# A Nanobody on a DUF5615 Domain: Reading the Interface Step by Step

The target is a bacterial DUF5615 domain-containing protein, and the binder is a nanobody; residues are numbered sequentially along each chain shown.

Target sequence: MFNHKIPALYLNENIPIRLVHILSLDGIEAVHTVEAGNRGVTDQFQLEYAVDRGCILVTHNRRDFRQLHAEWMQEGRSHYGILVMSHDEPENLAERIRRFFKDIYPTLTPPFCESPPA

Starting binder sequence: QVKLEESGGGLVQAGGSLRLSCAASERTSSIYAMAWFRQAPGAEREFVAVIRWSDGSTYYADSVKGRFTISRDNAKVTVYLQMNNLKREDTAVYFCAVLELDLSPGSFFLYDYWGQGTQVTVSS

A model of the two together, with the target as the first chain:
Amino acid sequence: MFNHKIPALYLNENIPIRLVHILSLDGIEAVHTVEAGNRGVTDQFQLEYAVDRGCILVTHNRRDFRQLHAEWMQEGRSHYGILVMSHDEPENLAERIRRFFKDIYPTLTPPFCESPPA
Amino acid sequence: QVKLEESGGGLVQAGGSLRLSCAASERTSSIYAMAWFRQAPGAEREFVAVIRWSDGSTYYADSVKGRFTISRDNAKVTVYLQMNNLKREDTAVYFCAVLELDLSPGSFFLYDYWGQGTQVTVSS
């Protein structure tokens, strides 16, 4: 268990769906695009969906989500975070996520974990 | 796109030392951290060490604490792993990773790059 509150994850469509189960064993809540019924919708919709549910969005797609992030910042919009991960086996992705929440996410929290105003 | 080139792996006797290097191919101001992971045959990938780029803070897996030291050279955009008192259980492919962060008020965009790995083999 983590010694701080962590947000849930919204896993984009190319992330292995088995990762949802592996993360649940660590107490990390995740919803996959397929489970949400959002296969094939735009990246804009996916990020909006994650924000509506207070989730960090997880994806393999650096280029498209980097561009979307930049557009949202120019528009004065906010999100709970986008985590881009290179491809890996689900077990390795889970370990990388555990280390992110243990060692990296807390260093982001003071200026960062304040939720955007509703 | 950033490319990572690991070097310094090889065969070493138990109790010996090796120094791994990992150089990023491009200079970038958005590097948040660089890290080492390892993977032994038939095992899952395991965290080894991380250095945060802004302040040089370091964190280690318990299994290597006191024996391994992560350090950096900002000018070369290079991270090092000094491995001392090596043991057979340290045998693995060692992977370098870079974490890049775009931080904005209330939002973050974080992404990683990984190297191809360098083999470390510790013999009895």

Structures and outcomes alike are computed, not measured: each reported effect rests on how a structure prediction model rates the interface.

## The third loop

Step 1. In the binder's third loop, Tyr111 lies against the target's Arg62, Arg66 and Val84, and its side chain hydrogen-bonds to Arg66. What should the replacement of Tyr111 to Ile do?

Result: the replacement is expected to help, and Ile111 joins the working design. Ile111 still rests against Arg62 and Val84. The hydrogen bond to Arg66 goes, but the binder's Glu100 now forms a salt bridge with that same arginine. A likely reason is that a greasy side chain suits the neighborhood of Val84, while Glu100 takes over the polar partner.

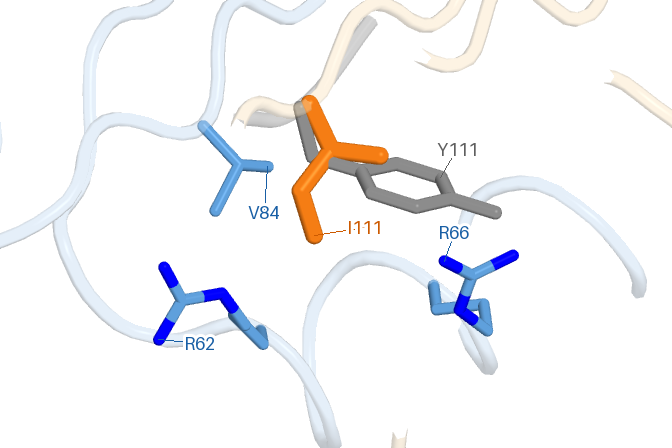
Close-up of Tyr111 to Ile, with the old side chain gray, the new one orange, and target residues Arg62, Arg66 and Val84 blue. Each close-up shows one of several predicted models, with close polar atoms joined by dashes; the description keeps to bonds found in a majority of the models.

Step 2. Gly106, also in the third loop, has no side chain and only grazes the target's His79, Tyr80 and Phe112. Does the replacement of Gly106 to Asn add anything?

Result: the calculation sees no real difference, so the working design keeps Gly106. Asn106 makes only light contact with Ser78 and His79. The polar side chain probably finds no firm partner here, which would explain the flat outcome.

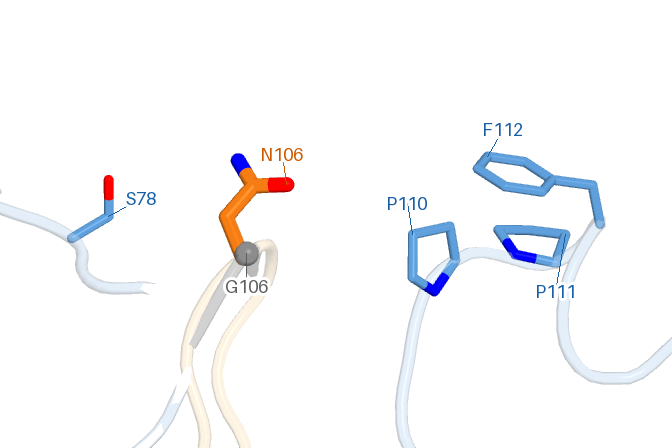
Close-up of Gly106 to Asn, with target residues Ser78, Pro110, Pro111 and Phe112.

Step 3. Two replacements come together: Arg27 to Ser in the first loop and Leu103 to Tyr in the third. Neither old residue has a steady contact with the target. Can changing them matter?

Result: the pair underperforms in silico, and both original residues stay. Ser27 still touches nothing steadily, and Tyr103 just brushes Leu108. Elsewhere, the binder's Phe108 loses its contact with Tyr80. These small shifts do not clearly explain the drop, and the step cannot say which replacement is responsible.

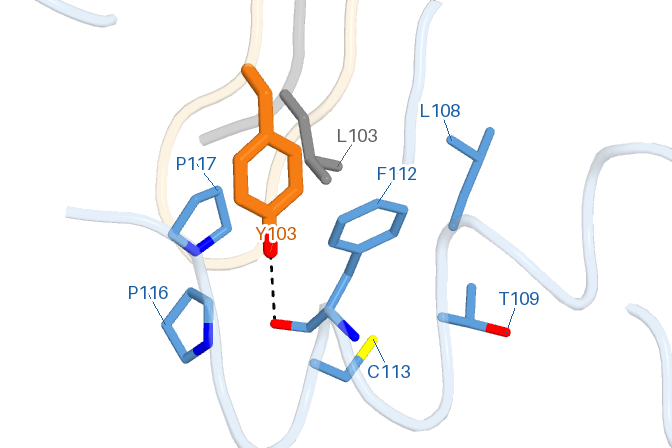
Close-up of Leu103 to Tyr, with nearby target residues including Leu108, Thr109 and Phe112.

Step 4. Phe108 reaches into a largely greasy site formed by the target's Ile56, Tyr80, Gly81, Phe100, Tyr105 and Leu108, while its backbone pairs with that of Ile82. What happens with Phe108 to Thr?

Result: the predicted effect is strongly negative, and Phe108 stays. Thr108 keeps the backbone pairing with Ile82 but loses every listed side-chain contact. A small, partly polar residue probably cannot fill the space an aromatic ring occupied. The backbone bonds alone do not appear to be enough.

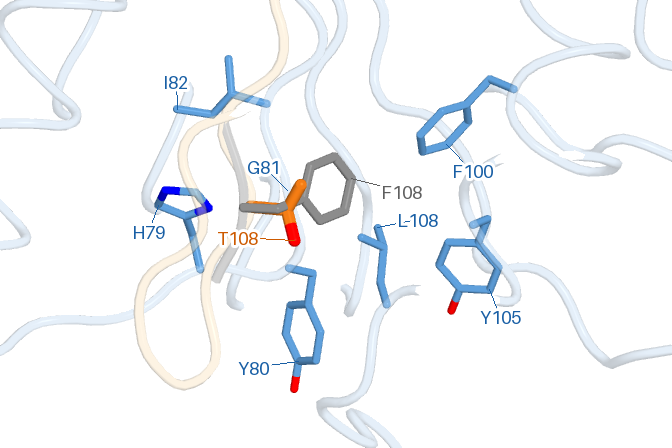
Close-up of Phe108 to Thr, with target residues including Tyr80, Ile82, Phe100, Tyr105 and Leu108.

## The first and second loops

Step 5. Two replacements are made at once: Ala33 to Val in the first loop and Arg52 to Phe in the second. In the working design, neither old residue holds a steady contact with the target. Is the pair worth keeping?

Result: yes, by the model, which rates the new version more likely to bind; Val33 and Phe52 are both carried forward. Phe52 now rests against Thr107, and the neighboring Tyr32 gains contact with Leu108. Val33 makes no steady contact of its own. Added nonpolar surface near Thr107 is a plausible reason, but the two replacements are never tested apart, so the credit remains shared.

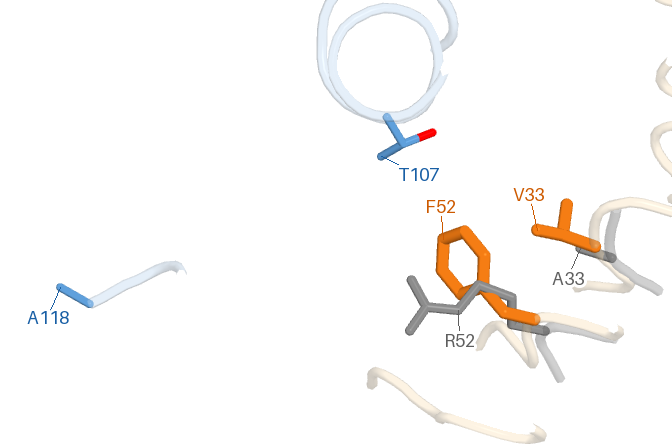
Close-up of Arg52 to Phe and Ala33 to Val, with target residues Thr107 and Ala118.

Step 6. Tyr32 in the first loop uses its side chain to hydrogen-bond with both the backbone and the side chain of Thr107, and it also lies against Leu108. Asp102 in the third loop hydrogen-bonds to His69 and sits against it. What follows from Tyr32 to Phe together with Asp102 to Ser?

Result: this combination is disfavored by the calculation, and Tyr32 and Asp102 remain. Phe32 only skims Ile104, and Ser102 only skims His69. Phenylalanine lacks tyrosine's hydroxyl group, so the bonds to Thr107 cannot be kept, and serine is smaller than aspartate and uncharged. Either loss could contribute, and the step does not separate them.

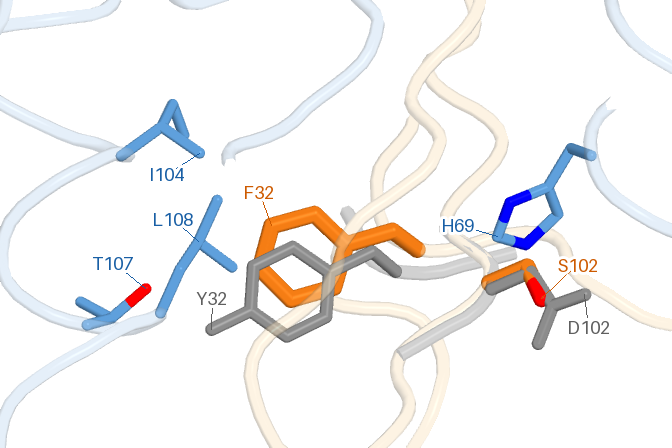
Close-up of Tyr32 to Phe and Asp102 to Ser, with target residues His69, Ile104, Thr107 and Leu108.

## The paired segment of the third loop

Step 7. Phe108 to Thr returns, this time with Phe109 to Trp. Phe108 still fills its greasy site, and Phe109 beside it lies against Phe65, Arg66, His69, Ile82 and Val84. Could a larger aromatic next door compensate for Thr108?

Result: no; the double replacement is expected to hurt badly, and both phenylalanines stay. The model cannot place either new residue with confidence, so there are no reliable new contacts to read. Thr108 was already costly by itself in step 4, which may account for much of the result. Trp109 cannot be judged from this step.

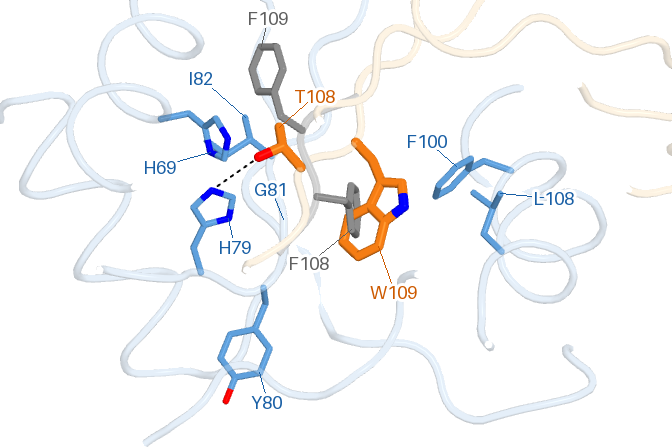
Close-up of Phe109 to Trp and Phe108 to Thr, with target residues including His69, Ile82, Phe100 and Leu108.

## Residue 99 and its surroundings

Step 8. Leu99, at the start of the third loop, sits against the target's Ile104. Does Leu99 to Phe improve on it?

Result: the new version outperforms the working design in silico, so Phe99 is carried forward. It touches Ile104 just as Leu99 did. Nearby, Phe37 gains contact with Asp103, while Arg45 packs against Glu95 and hydrogen-bonds to it through its own backbone. Three hydrogen bonds disappear, from Asp102, Asp112 and Tyr113. The larger nonpolar ring may suit Ile104 better, with the framework contacts adding to the gain.

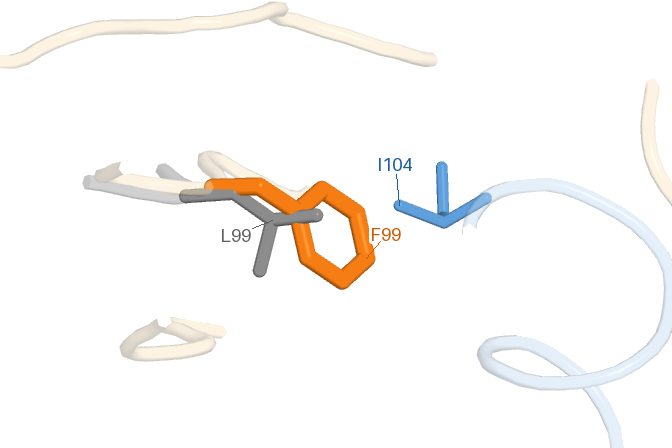
Close-up of Leu99 to Phe, with target residue Ile104.

Step 9. Val33, carried since step 5, now lightly touches Ile104. Would Val33 to Tyr strengthen that contact?

Result: the contact forms, yet the design is rated far less likely to bind, by the model. Val33 stays. Tyr33 rests against Ile104, but Tyr32 loses its hydrogen bond to Thr107 and its contact with Leu108, and Leu110 loses Phe100. The bulkier side chain perhaps disturbs its neighbors, costing more than it brings.

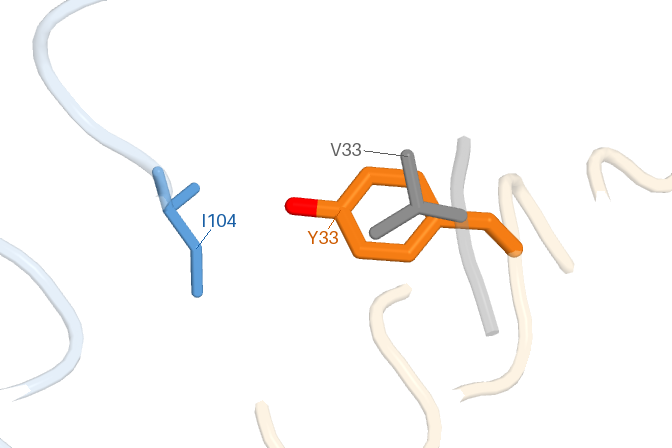
Close-up of Val33 to Tyr, with target residue Ile104.

Step 10. Phe108 now touches Ile56, Gly81, Phe100, Tyr105, Leu108 and Phe112, with its backbone still paired to Ile82. If threonine is too small and polar, is Phe108 to Leu a fair substitute?

Result: leucine underperforms too, though the drop is not as severe as with threonine, and Phe108 stays. Leu108 keeps the backbone pairing and the contacts with Phe100 and Tyr105 but loses the other four. Tyr32 also lets go of Thr107 and Leu108. Leucine is greasy but smaller and not aromatic, so it probably fills the site only in part.

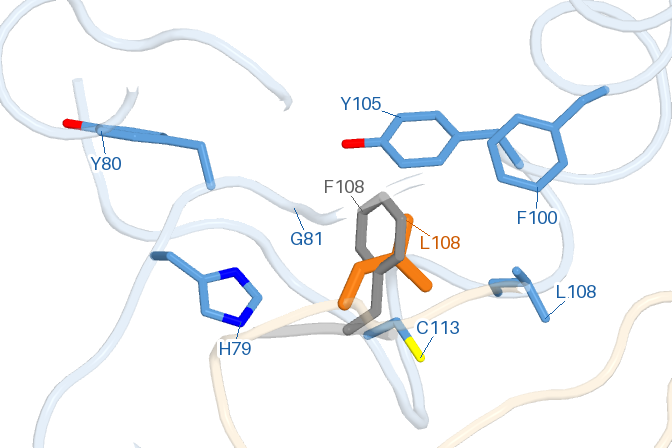
Close-up of Phe108 to Leu, with target residues including Tyr80, Phe100, Tyr105 and Leu108.

Step 11. Phe99 to Leu, which restores the starting residue, is paired with Ser104 to Thr. Phe99 lies against Ile104 of the target, and the binder's Ser104 against Met73. What does the pair do?

Result: the predicted effect is negative, and Phe99 and Ser104 stay. Both new residues keep their old partners, Ile104 and Met73. The losses lie in the framework: Phe37 leaves Arg99 and Asp103, and the backbone bond from Arg45 to Glu95 breaks. This agrees with the gain seen when Phe99 arrived, but the share due to Thr104 is unknown.

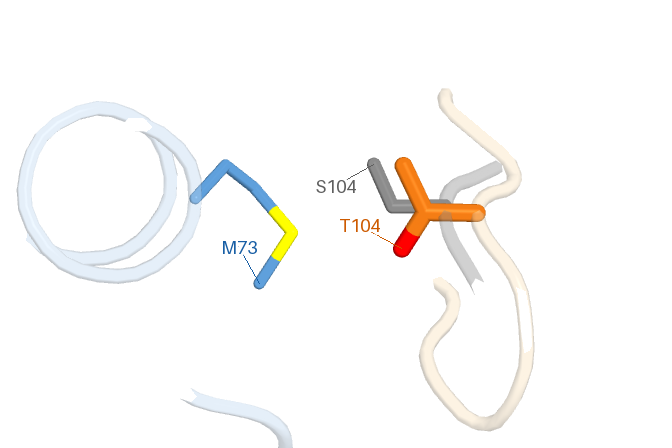
Close-up of Ser104 to Thr, with target residue Met73.

## Pairing with the target's edge, and the nearby pockets

Step 12. Leu110 pairs through its backbone with Ile82 and Val84 and rests against Phe100. Asp112 pairs through its backbone with Val84, touches Met85 and forms a salt bridge with Arg96. How do Leu110 to Pro and Asp112 to Glu fare together?

Result: they are strongly disfavored by the calculation, so Leu110 and Asp112 stay. Pro110 keeps its pairing with Val84 but loses the one with Ile82; Glu112 keeps its salt bridge but leaves Met85. Proline has no backbone N-H to offer, a likely handicap where backbones pair. The contribution of Glu112 cannot be separated.

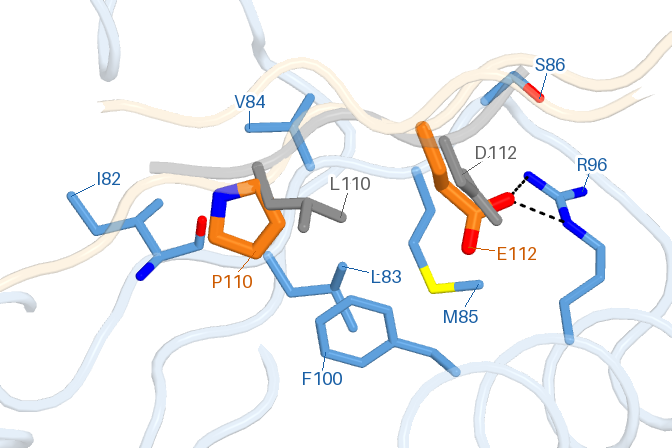
Close-up of Leu110 to Pro and Asp112 to Glu, with target residues including Ile82, Val84, Met85, Arg96 and Phe100.

Step 13. Val33 to Trp is combined with Phe109 to Tyr. Val33 barely reaches Ile104, while Phe109 lies against Phe65, Arg66, His69, Ile82 and Val84. Do two larger or more polar aromatics help?

Result: the model predicts a large loss, and Val33 and Phe109 stay. Tyr109 keeps all of its predecessor's contacts and adds a side-chain hydrogen bond to the backbone of Arg62. Trp33 gains Ile104, but Tyr32 again loses Thr107 and Leu108, as it did with Tyr33. Bulk at position 33 is therefore a reasonable suspect, though Tyr109 is not tested alone.

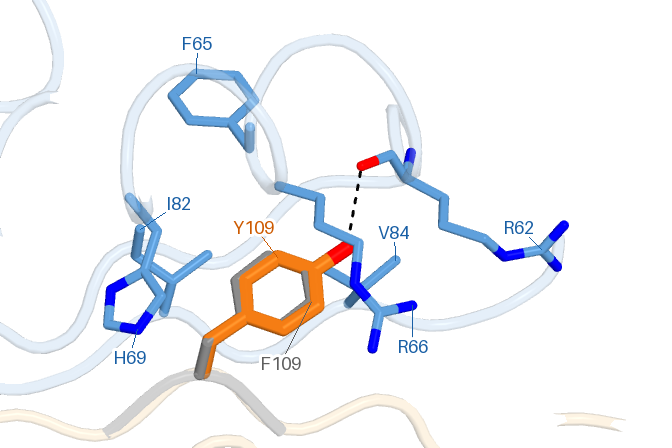
Close-up of Phe109 to Tyr, with target residues including Arg62, Phe65, His69 and Val84.

Step 14. Phe99 rests against Ile104. Is any greasy side chain good enough here, as Phe99 to Ile would test?

Result: isoleucine is expected to hurt, and Phe99 stays. Ile99 only grazes Ile104. Tyr32 loses Leu108, Phe37 loses Asp103, and the backbone bond from Arg45 to Glu95 is gone, while the binder's Glu44 ends up near Glu95, a pairing of like charges. New contacts from Asp102 to His69 and from Leu103 to Leu108 do not make up for this. The smaller, nonaromatic side chain probably covers Ile104 less well.

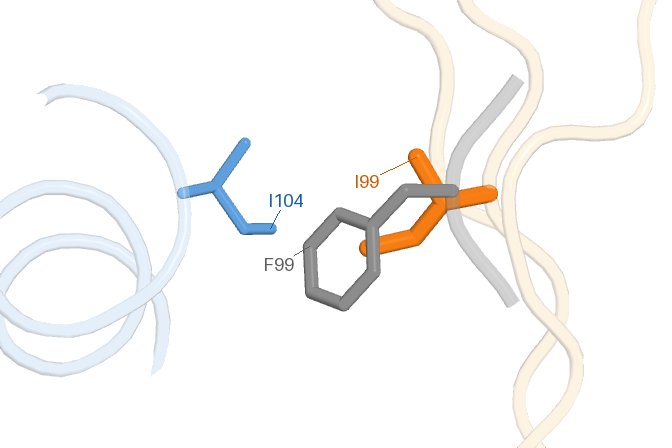
Close-up of Phe99 to Ile, with target residue Ile104.

Step 15. At the same position, Phe99 to Arg puts a long, charged side chain against Ile104. Can length stand in for the ring?

Result: not in this model, which predicts a severe drop; Phe99 stays. Arg99 still touches Ile104, and two new salt bridges link the binder's Glu26 and Glu100 to Arg62. Even so, contacts from Tyr32, Phe37 and Arg45 are lost. A positive charge is probably a poor match for a nonpolar isoleucine.

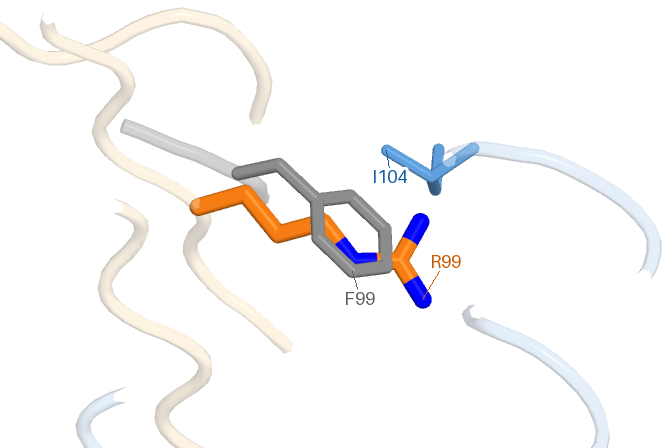
Close-up of Phe99 to Arg, with target residue Ile104.

Step 16. Phe108 still occupies its site between Ile56, Gly81, Phe100, Tyr105, Leu108 and Phe112. What becomes of Phe108 to Arg?

Result: arginine is less likely to bind, by the model, and Phe108 stays. The backbone pairing with Ile82 survives, and Arg108 rests against Phe112, but the other side-chain contacts vanish. A charged side chain is likely ill suited to such a greasy site.

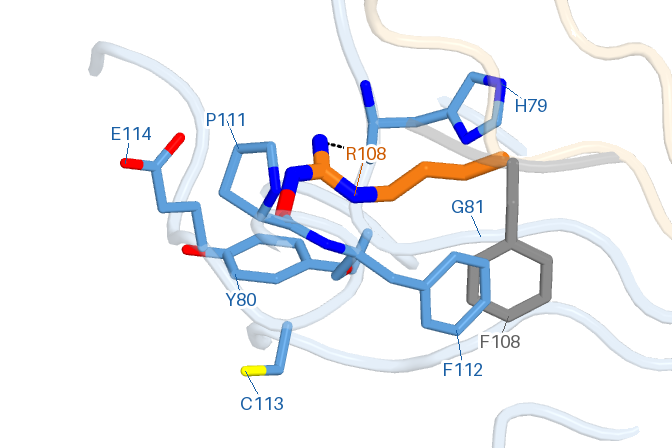
Close-up of Phe108 to Arg, with target residues including Tyr80, Gly81, Pro111 and Phe112.

Step 17. Asp102 rests against His69, without the hydrogen bond it once had. Does Asp102 to Thr change the picture?

Result: the prediction is essentially unchanged, and the working design keeps Asp102. Thr102 sits against His69 just as aspartate did. The negative charge seems to matter little here.

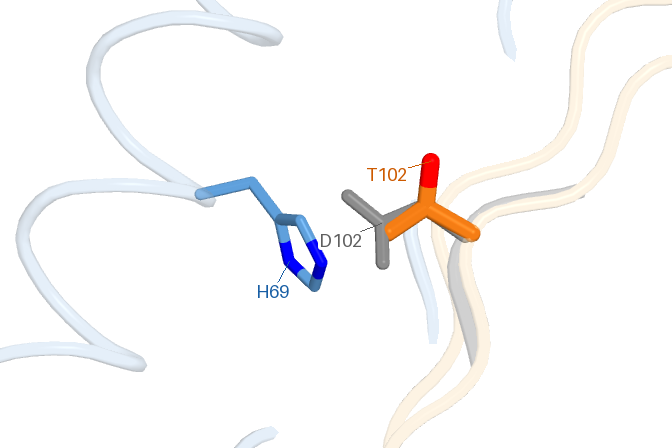
Close-up of Asp102 to Thr, with target residue His69.

Step 18. Tyr32 to Val is joined by Leu110 to Phe. Tyr32 holds Thr107 by hydrogen bonds and touches Leu108; Leu110 pairs with Ile82 and Val84 and rests against Phe100. Which way does the pair go?

Result: sharply down in silico, so Tyr32 and Leu110 stay. Val32 has no steady contact with the target. Phe110 keeps both backbone pairings and adds Leu83 and Ile104, yet Phe37 loses Arg99 and Asp103. Valine cannot hydrogen-bond through its side chain, which probably hurts, but the effect of Phe110 remains unresolved.

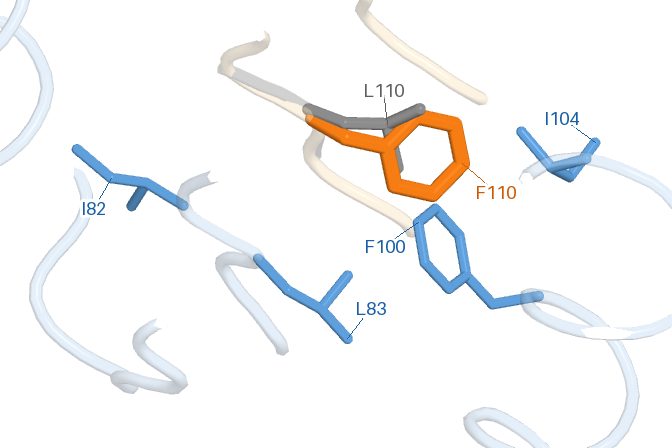
Close-up of Leu110 to Phe, with target residues Ile82, Leu83, Phe100 and Ile104.

## The final design

The best design overall is the one reached at step 8. It carries Val33, Phe52, Phe99 and Ile111, and the model rates it far above the start.

Final binder sequence: QVKLEESGGGLVQAGGSLRLSCAASERTSSIYVMAWFRQAPGAEREFVAVIFWSDGSTYYADSVKGRFTISRDNAKVTVYLQMNNLKREDTAVYFCAVFELDLSPGSFFLIDYWGQGTQVTVSS

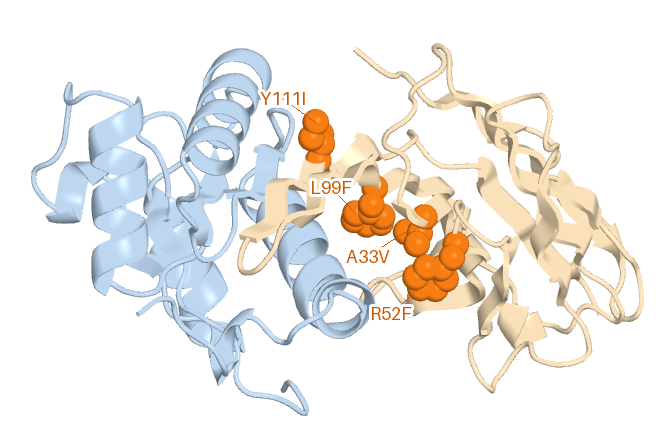
The whole final complex, with the target pale blue, the binder pale orange, and the side chains that differ from the start shown as orange spheres.

## What this target wants from a binder

The predictions favor a third loop that pairs with the target's edge through its backbone and fills the greasy sites beside it. Position 108 is the clearest case: it wants phenylalanine, since leucine, arginine and threonine all score worse, threonine most of all. Position 99 also favors phenylalanine against Ile104. Isoleucine and arginine fall short there, and leucine trails in both comparisons, one of them a paired step.

Position 111 favors isoleucine over tyrosine near Val84. Phe109 and Leu110 carry many contacts, but their replacements were tried only in pairs, so keeping them is the cautious choice. The same holds for Asp112, whose negative charge meets Arg96.

In the first loop, Tyr32 appears useful for its hydrogen bonds to Thr107, though it too was changed only in company. Position 33 favors a small side chain: tyrosine alone is costly, and tryptophan fared badly in a pair. Phe52 arrived together with Val33 in a favorable step. Position 102 tolerates threonine as well as aspartate, and position 106 accepts asparagine without benefit.

The things to avoid are a small or charged residue at 108, a charge at 99 and bulk at 33. Proline at 110 is also a risk, though less certainly. A new contact is not proof of a better design: several replacements gained one while the predicted interface as a whole got worse.